# Mutations in a minibinder against a Mop domain-containing protein

The target is a Mop domain-containing protein from Geovibrionaceae; the sequence used may represent only one domain. Its site comprises an N-terminal strand, a helical surface rich in tyrosines and aliphatic residues, and neighboring loops and strands.

Target sequence: MKVEGKLWIDINGAGIAGHGRIQLLQLIDNFGSIKKAAESIGMSYKSAWDSINSLNEIFGKDLVERKTGGKGGGGTILTEHGKDLVKTYNYYSRIHELYLTDISKMNCIEAVINDTDGEYAKAITTGGDSFYCVLLDHEIKLSDKVNLFIKPTDIILVNSDDFETSAKNLLKTKVKSINVTNEKSEIILNSDKGTTLAVQITSASAEKLALKKDTEIYTLFKTASVLASIR

Starting binder: MKLEELMKELEEIAKESDDDDNFLLQLIGLLLIIMARAPPKDGWRIHPELHIEIEKDGKKKKYIISITITPDDDDDE

In silico complex, binder last:
């Protein structure tokens, strides 16, 4: 199965702000310069200004403003509205990208709801591992079969369980495999109760932890990082 | 499109899919629901559009799923 897609924001159908225009705003904020931002994506200075003016008209607010530096001409920064637009788009874009390129990297664990407390629950796998999770649907009840979704990047690795933490999920595991790329390491972990977890950390962190096959290590993650959906 | 209509559409695509593709379609449905549960600021609309290609028995089928997420809309319309 191949999945491609687009994501955009609009107001009242008057126009659209998609990836390219939002990327331009982010680059303006990063560089402090429309010219440098435009050059970095192969866009002319005029086209960049035309895009900004179009966005200002669509959203009814100025998205950029001049940084007054006194000398040497102005830099450009995002207004509060420009920052809000970029932040909002990036939130949805982050989720949208999960199903476009790397959906197979998302942890999906089958479990049964064992206890509920409002939007929170405890789920138990067939092998007996417990997960504290957030219920994605208020109709999920005790004894329902669920899938638990956990991003590999939301899992912290720690050498011991000898500490206090605000995170409720702590699972002892053993390294099954490590796939090292230039900057990132993908680690597959097994619990003694049959749970498999994929974790992604920096290669520097993997080296610091001396991770190798059969290393014992704990996984640590917050309740909010575990999303339960009816199966 | 409403959330229930989205889930039914994904289920119809899943019936034409193998078990691995069916799992991925369920995950797509979940991720779209997660987006819908975090509505944007007043007056803004968020539009994820997905182009899904499934190959089964040497035949390729293409689907387009488009939803609109608006403030205070738990069911997506």
């Amino acid at each position: 199965m191949k999945v491609e897609g687009k994501l955009w924001i609009d107001i009242n159908g008057a126009g659209i702000a998609g990836h390219g225009r939002i990327q331009l705003l982010q680059l303006i904020d990063n560089f402090g310069s429309i010219k440098k931002a435009a050059e970095s994506i192969g866009m002319s200075y005029k086209s960049a200004w035309d895009s900004i003016n179009s966005l200002n008209e669509i959203f009814g607010k100025d998205l950029v403003e001049r940084k007054t530096g006194g000398k040497g001409g102005g830099g450009t920064i995002l207004t509060e509205h420009g920052k809000d637009l970029v932040k909002t788009y990036n939130y949805y874009s982050r989720i949208h990208e999960l199903y476009l390129t790397d959906i197979s990297k998302m942890n999906c664990i089958e479990a049964v709801i064992n206890d509920t407390d409002g939007e929170y629950a405890k789920a138990i796998t067939t092998g007996g591992d417990s997960f504290y999770c957030v219920l994605l649907d208020h109709e999920i009840k005790l004894s329902d079969k669920v899938n638990l979704f956990i991003k590999p990047t939301d899992i912290i690795l720690v050498n011991s369980d000898d500490f206090e933490t605000s995170a409720k999920n702590l699972l002892k595991t053993k390294v099954k495999s490590i796939n090292v790329t230039n900057e990132k390491s993908e680690i597959i972990l097994n619990s003694d109760k049959g749970t498999t977890l994929a974790v992604q950390i920096t290669s520097a962190s993997a080296e610091k932890l001396a991770l190798k096959k059969d290393t014992e290590i704990y996984t640590l993650f917050k309740t909010a990082s575990v999303l339960a959906s009816i199966r | 499109m409403k959330l229930e209509e989205l889930m039914k559409e994904l289920e119809e695509i899943a019936k034409e899919s193998d078990d691995d593709d069916n799992f991925l379609l369920q995950l797509i449905g979940l991720l779209l629901i997660i987006m819908a549960r975090a509505p944007p600021k007043d007056g803004w609309r968020i539009h994820p559009e997905l182009h899904i290609e499934i190959e089964k028995d040497g035949k390729k089928k293409k689907y387009i799923i488009s939803i609109t997420i608006t403030p205070d809309d738990d069911d997506d319309e």

The 77-residue binder was modelled with its second helix against the helical surface and its first strand paired with the target's N-terminal strand. All structures and effects on binding came from computer predictions, and none was measured. Each mutant was built on, and compared with, the best design so far, called the template.

## Q26I + I54N

The binder's Gln26 had no consistent target contact, while Ile54, on the pairing strand, rested against target Met1. The mutant was predicted to bind far worse. It could not be placed confidently on the target. Losing a nonpolar contact at the strand's end may have mattered, though Q26I could also have been responsible.

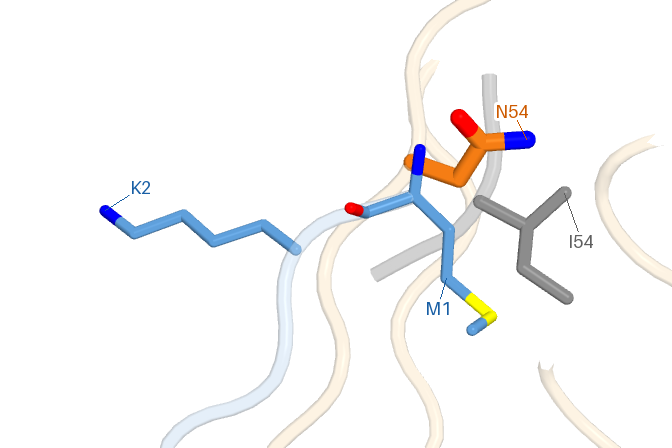
I54N near target Met1 and Lys2, overlaid on the template's pose, with the old side chain gray, the new one orange and target residues blue. In every panel, a dashed line is a polar contact in that particular model; the text counts only contacts that most of the models share.

## L24A + R45E

Binder Leu24, in the helix, touched target Met1 and Ile103. Binder Arg45 paired through its backbone with target Asp10, formed a salt bridge to it and touched Asn12. The changes were computed to be favorable, and this mutant became the template.

Ala24 kept both contacts and added target Ser104, perhaps by letting the helix sit closer. Glu45 retained the backbone pairing but put a like charge beside Asp10, which also lost its hydrogen bond from binder His47. A new backbone hydrogen bond between binder Gly43 and target Asn12 may have helped compensate.

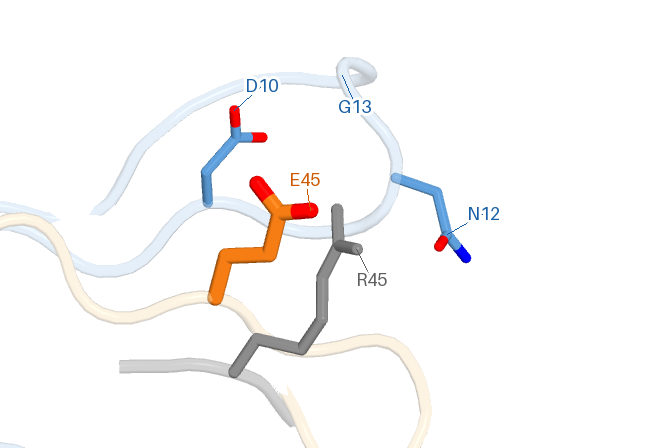
R45E with target Asp10, Asn12 and Gly13.

## K41P + P48I

Lys41, in a binder loop, formed a salt bridge with target Asp84, and binder Pro48 lay against target Leu7. Replacing both was predicted to be harmless, but without a gain the template stayed. Pro41 only grazed target Thr88, while Ile48 maintained the Leu7 contact. The salt bridge thus appeared dispensable in this combination.

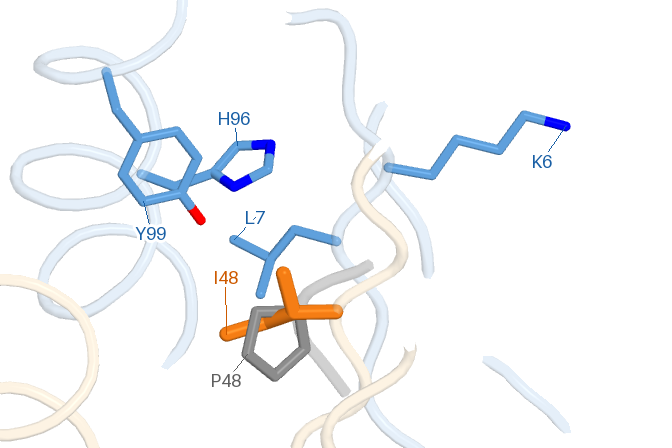
P48I with target Lys6, Leu7, His96 and Tyr99.

## D21E + E49D

Binder Asp21 brushed target Met1; binder Glu49 made a backbone hydrogen bond to target Lys6 and leaned on Trp8. These charge-preserving mutations were predicted to weaken binding greatly. No reliable pose emerged. Aspartate suits strands less well than glutamate and may have disturbed the pairing.

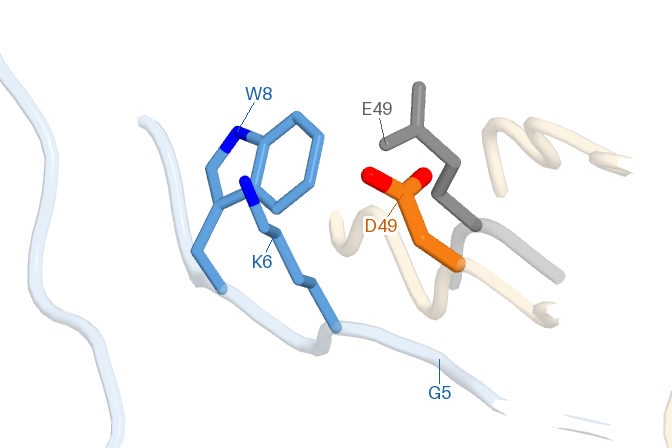
E49D overlaid on the template's pose, with target Gly5, Lys6 and Trp8.

## L27F + I34Y

In the binder's helix, Leu27 contacted target Ile103, Met106 and Phe149, and Ile34 contacted target Ser229. Predicted binding was essentially unchanged, and the template was retained. Phe27 kept its predecessor's partners and reached target Leu227, while Tyr34 moved onto target Ile95. The surface seemed to accommodate both rings without rewarding them.

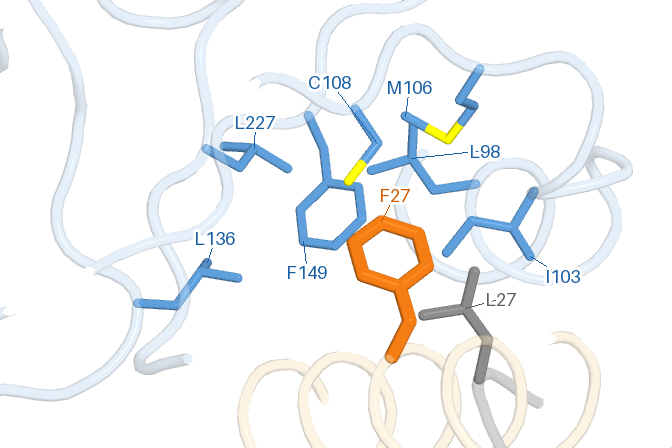
L27F with target Leu98, Ile103, Met106, Cys108, Leu136, Phe149 and Leu227.

## M35I + G43R

Binder Met35 spanned target Tyr92, Ile95, His96 and Tyr99, and Gly43 made the loop's backbone hydrogen bond to target Asn12. The pair was computed to be highly unfavorable. The shorter, branched Ile35 reached only Tyr92 and Ile95, and Arg43 lost the hydrogen bond. Either loss could have contributed, and a new salt bridge from binder Glu49 to target Lys6 did not offset them.

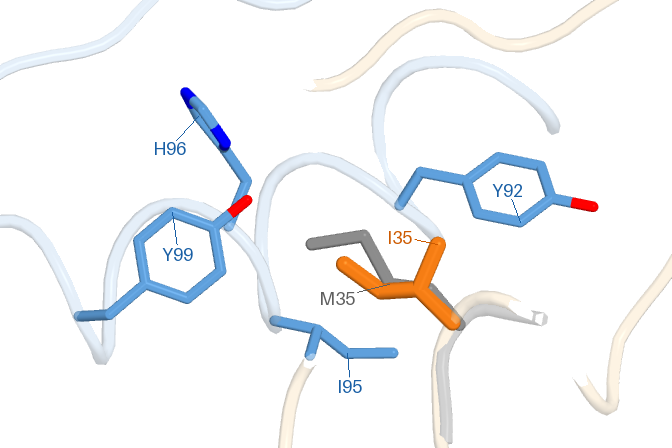
M35I with target Tyr92, Ile95, His96 and Tyr99.

## L31E + I69M

Binder Leu31 nestled among target Ile95, Leu98 and Tyr99, whereas Ile69, on the binder's second strand, hardly met target Tyr92. The substitutions were predicted to be very harmful. The complex had no confident arrangement, plausibly because burying a carboxylate in that nonpolar patch would be costly.

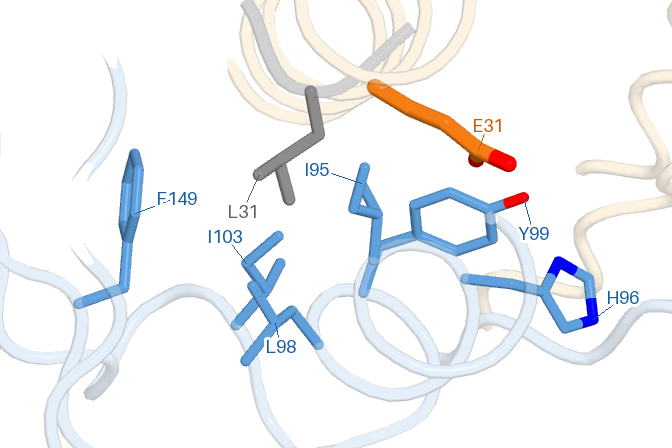
L31E overlaid on the template's pose, with target Ile95, His96, Leu98, Tyr99, Ile103 and Phe149.

## I46M + H47Y

On the binder's strand, Ile46 touched target Ile9 and Tyr92, and His47 met target Trp8 through both backbone and side chain. Much worse binding was predicted. Yet those contacts persisted, with Met46 adding target Leu7 and Tyr47 adding Asp10. The contacts did not explain the result, although isoleucine's strong preference for strands may have been relevant.

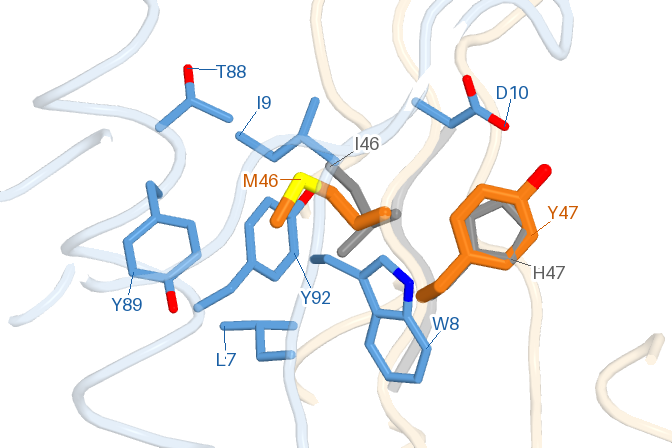
I46M + H47Y with target Leu7, Trp8, Ile9, Asp10, Thr88, Tyr89 and Tyr92.

## E49Q + E53L

Binder Glu49 and Glu53 made backbone hydrogen bonds to target Lys6 and Lys2, respectively, and Glu49 also touched Trp8. Removing both charges was computed to be neutral, leaving the template in place. All three interactions survived, suggesting that these positions needed strand geometry more than charge. Glutamine, unlike the earlier aspartate, preserved glutamate's length.

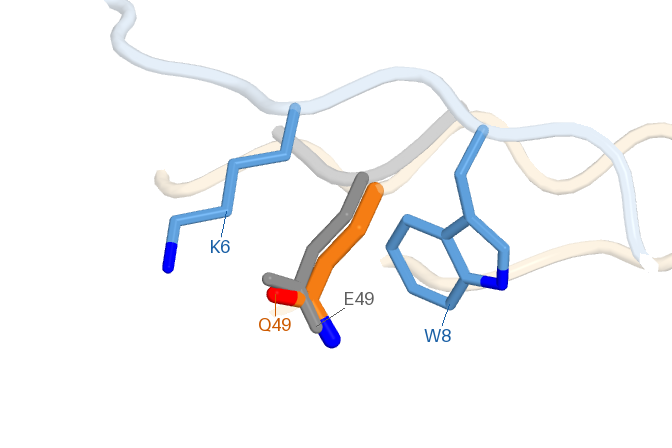
E49Q with target Lys6 and Trp8.

## P39M + I46R

Pro39, in the binder's loop, skimmed target Tyr92, while binder Ile46 sat against Tyr92 and Ile9. This mutant was predicted to bind much worse. Its position on the target was uncertain. Arginine probably fitted poorly into isoleucine's nonpolar niche, and removing proline may have loosened the loop.

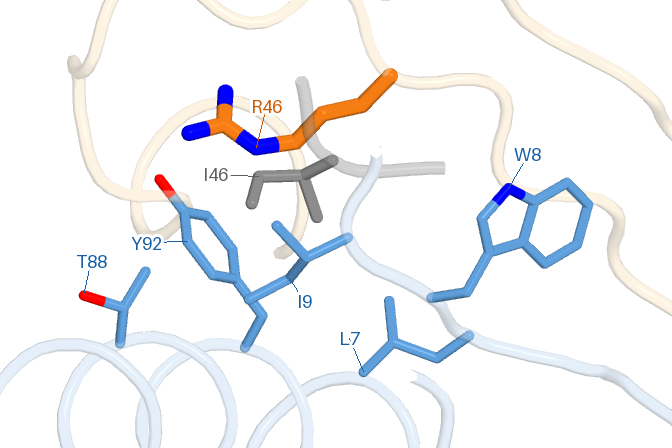
I46R overlaid on the template's pose, with target Leu7, Trp8, Ile9, Thr88 and Tyr92.

## L31T + A38S

Binder Leu31 covered target Ile95, Leu98 and Tyr99. Binder Ala38 touched target Tyr91 and hydrogen-bonded through its backbone to Tyr92. Together the mutations were predicted to weaken binding sharply. Ser38 gained a hydrogen bond to Tyr91, but Thr31 lost Ile95. As with L31E, reduced hydrophobic packing was the likelier cause.

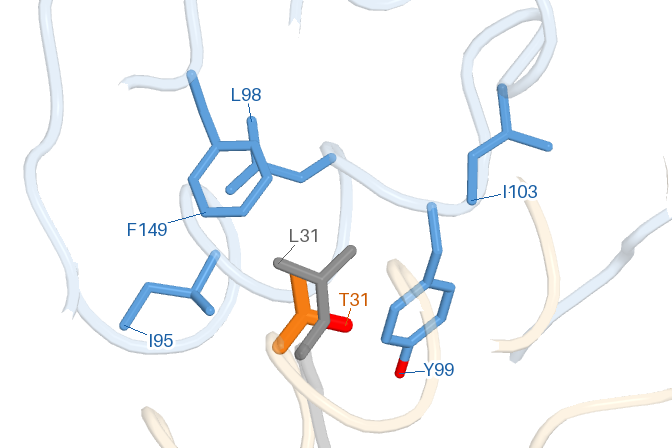
L31T with target Ile95, Leu98, Tyr99, Ile103 and Phe149.

## L30V + I52E

Leu30, in the binder's helix, lay against target Phe149, and Ile52, in its strand, against target Met1 and Val3. The combination was computed to be strongly unfavorable. No dependable pose was found. Glutamate would bring charge to a nonpolar contact, while valine is shorter than leucine and less suited to helices; either might have been responsible.

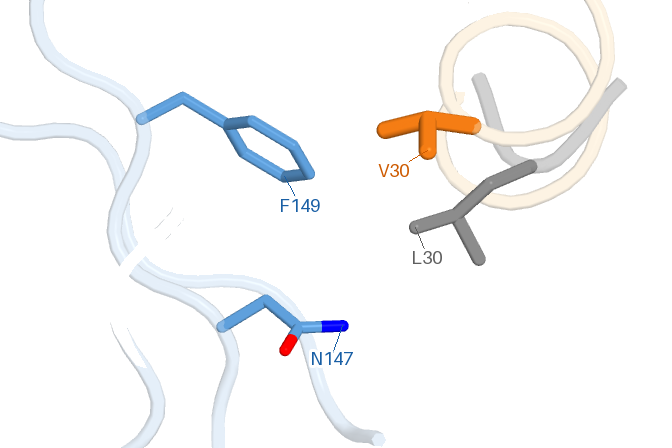
L30V overlaid on the template's pose, with target Asn147 and Phe149.

## I34F + P40K

Binder Ile34 touched target Ser229, and binder Pro40 made only glancing contact with target Tyr92. The changes were predicted to be severely harmful. Phe34 added target Phe149, but binder Leu27 lost that partner and binder Ala38 lost its hydrogen bond to Tyr92. Lys40 made no lasting contact. Since tyrosine had been tolerated at position 34 alongside L27F, bulk alone was an unlikely explanation, and loss of the loop proline may have contributed.

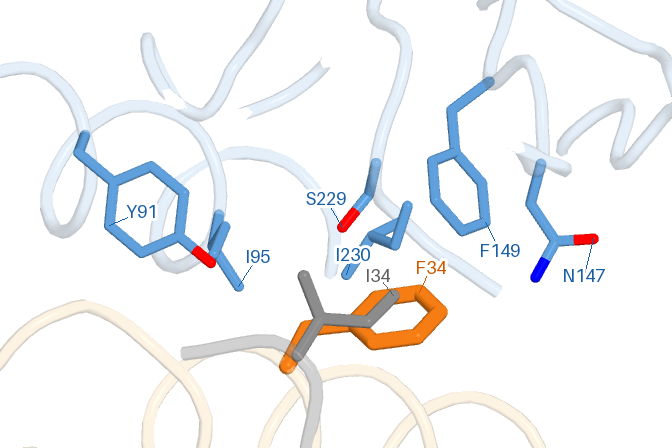
I34F with target Tyr91, Ile95, Asn147, Phe149, Ser229 and Ile230.

## D21R + A24V

Binder Asp21 lightly touched target Met1, and binder Ala24 fitted against target Met1, Ile103 and Ser104. Predicted binding became far worse. The mutant lacked a confident pose. The larger leucine had been accommodated at position 24, so valine's branching near the helix backbone was a better suspect than its size. Alternatively, Asp21 itself may have mattered, since both mutants replacing it fared badly.

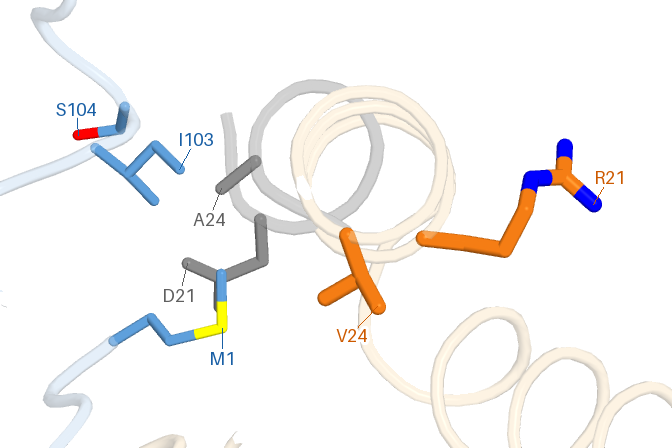
D21R + A24V overlaid on the template's pose, with target Met1, Ile103 and Ser104.

## I34T + A38N

Binder Ile34 rested on target Ser229, while binder Ala38 contacted target Tyr91 and made its backbone hydrogen bond to Tyr92. These mutations were predicted to strengthen binding and were carried forward in a new template.

Thr34 hydrogen-bonded to Ser229 and touched target Leu136. Asn38 preserved alanine's interactions and added hydrogen bonds to target Tyr91, Asp137 and His138, the last two beyond what serine had reached. Both side chains apparently suited this polar border of the site, though neither was tested alone.

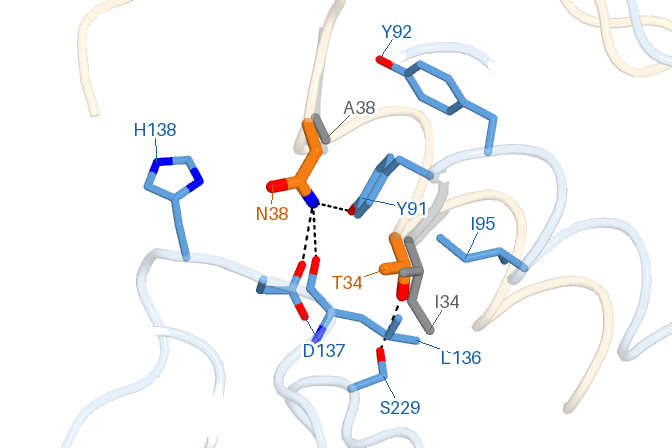
I34T + A38N with target Tyr91, Tyr92, Ile95, Leu136, Asp137, His138 and Ser229.

## M35Q + H51N

Binder Met35 lay across target Tyr92, Ile95, His96 and Tyr99. Binder His51 paired with the backbone of target Glu4 and also packed against it. The mutant was predicted to bind far worse than the new template.

Gln35 hydrogen-bonded to Tyr99 and the Tyr92 backbone but no longer packed against His96 or Tyr99. Asn51 kept only the backbone pairing, and binder Asn38 lost its bonds to target Asp137 and His138. The new hydrogen bonds seemingly could not make up for these losses.

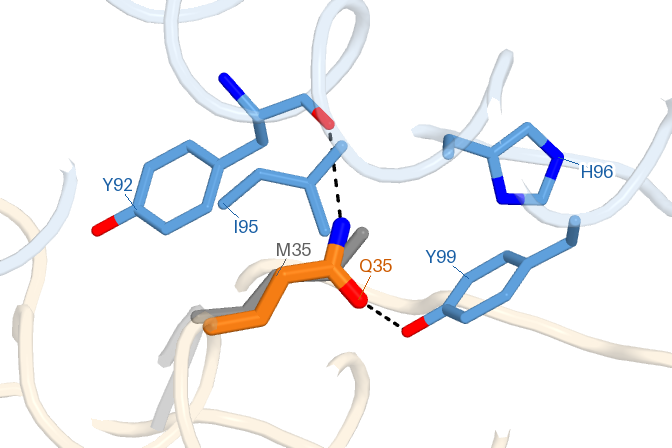
M35Q with target Tyr92, Ile95, His96 and Tyr99.

## M35Q + P48I

Binder Met35, with the same four partners, was now replaced together with Pro48, which touched target Leu7. This pair was computed to be unfavorable, though less so than the preceding one. Gln35 again exchanged packing for hydrogen bonds, while Ile48 kept Leu7. Because P48I had appeared in a neutral mutant, M35Q was the probable cause, and H51N may have deepened the previous loss.

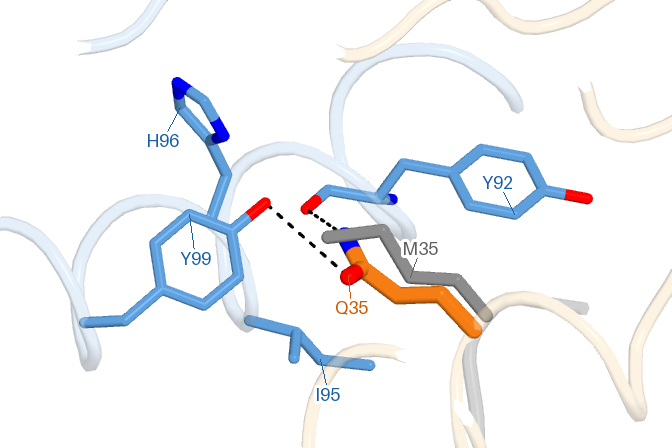
M35Q, from the mutant also carrying P48I, with target Tyr92, Ile95, His96 and Tyr99.

## The final design and the target's preferences

The best design carried L24A + R45E + I34T + A38N. It was predicted to bind far better than the starting binder, with a confidently modelled interface.

Final binder: MKLEELMKELEEIAKESDDDDNFALQLIGLLLITMARNPPKDGWEIHPELHIEIEKDGKKKKYIISITITPDDDDDE

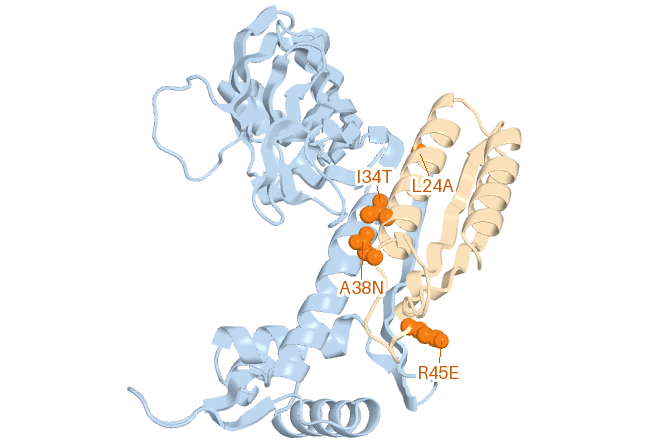
The final complex, with the target pale blue, the binder pale orange and the side chains that differ from the start as orange spheres.

Although paired mutations left individual contributions uncertain, the predictions favored a hydrophobic helix face, with binder Leu31 and Met35 covering the target from Tyr92 to Tyr99, flanked by binder Leu27 and Leu30. They favored alanine at binder position 24, introduced with Glu45, and the polar pair Thr34 and Asn38 facing target Ser229, Tyr91, Asp137 and His138.

Along the binder's strand, they favored continuous backbone pairing and nonpolar side chains at positions 46, 52 and 54. Binder Trp44 occupied a broad pocket including target Ile9, Ile11, Phe59 and Leu85, but was never varied. The charges at binder positions 41, 49 and 53 appeared expendable.

The predictions argued against polar or charged replacements for the binder's core hydrophobic residues, against shortening Met35 or Glu49, and, more tentatively, against replacing Asp21 or the loop's Pro39, Pro40 and Gly43. Added hydrogen bonds accompanied a predicted gain only when the hydrophobic core was left intact.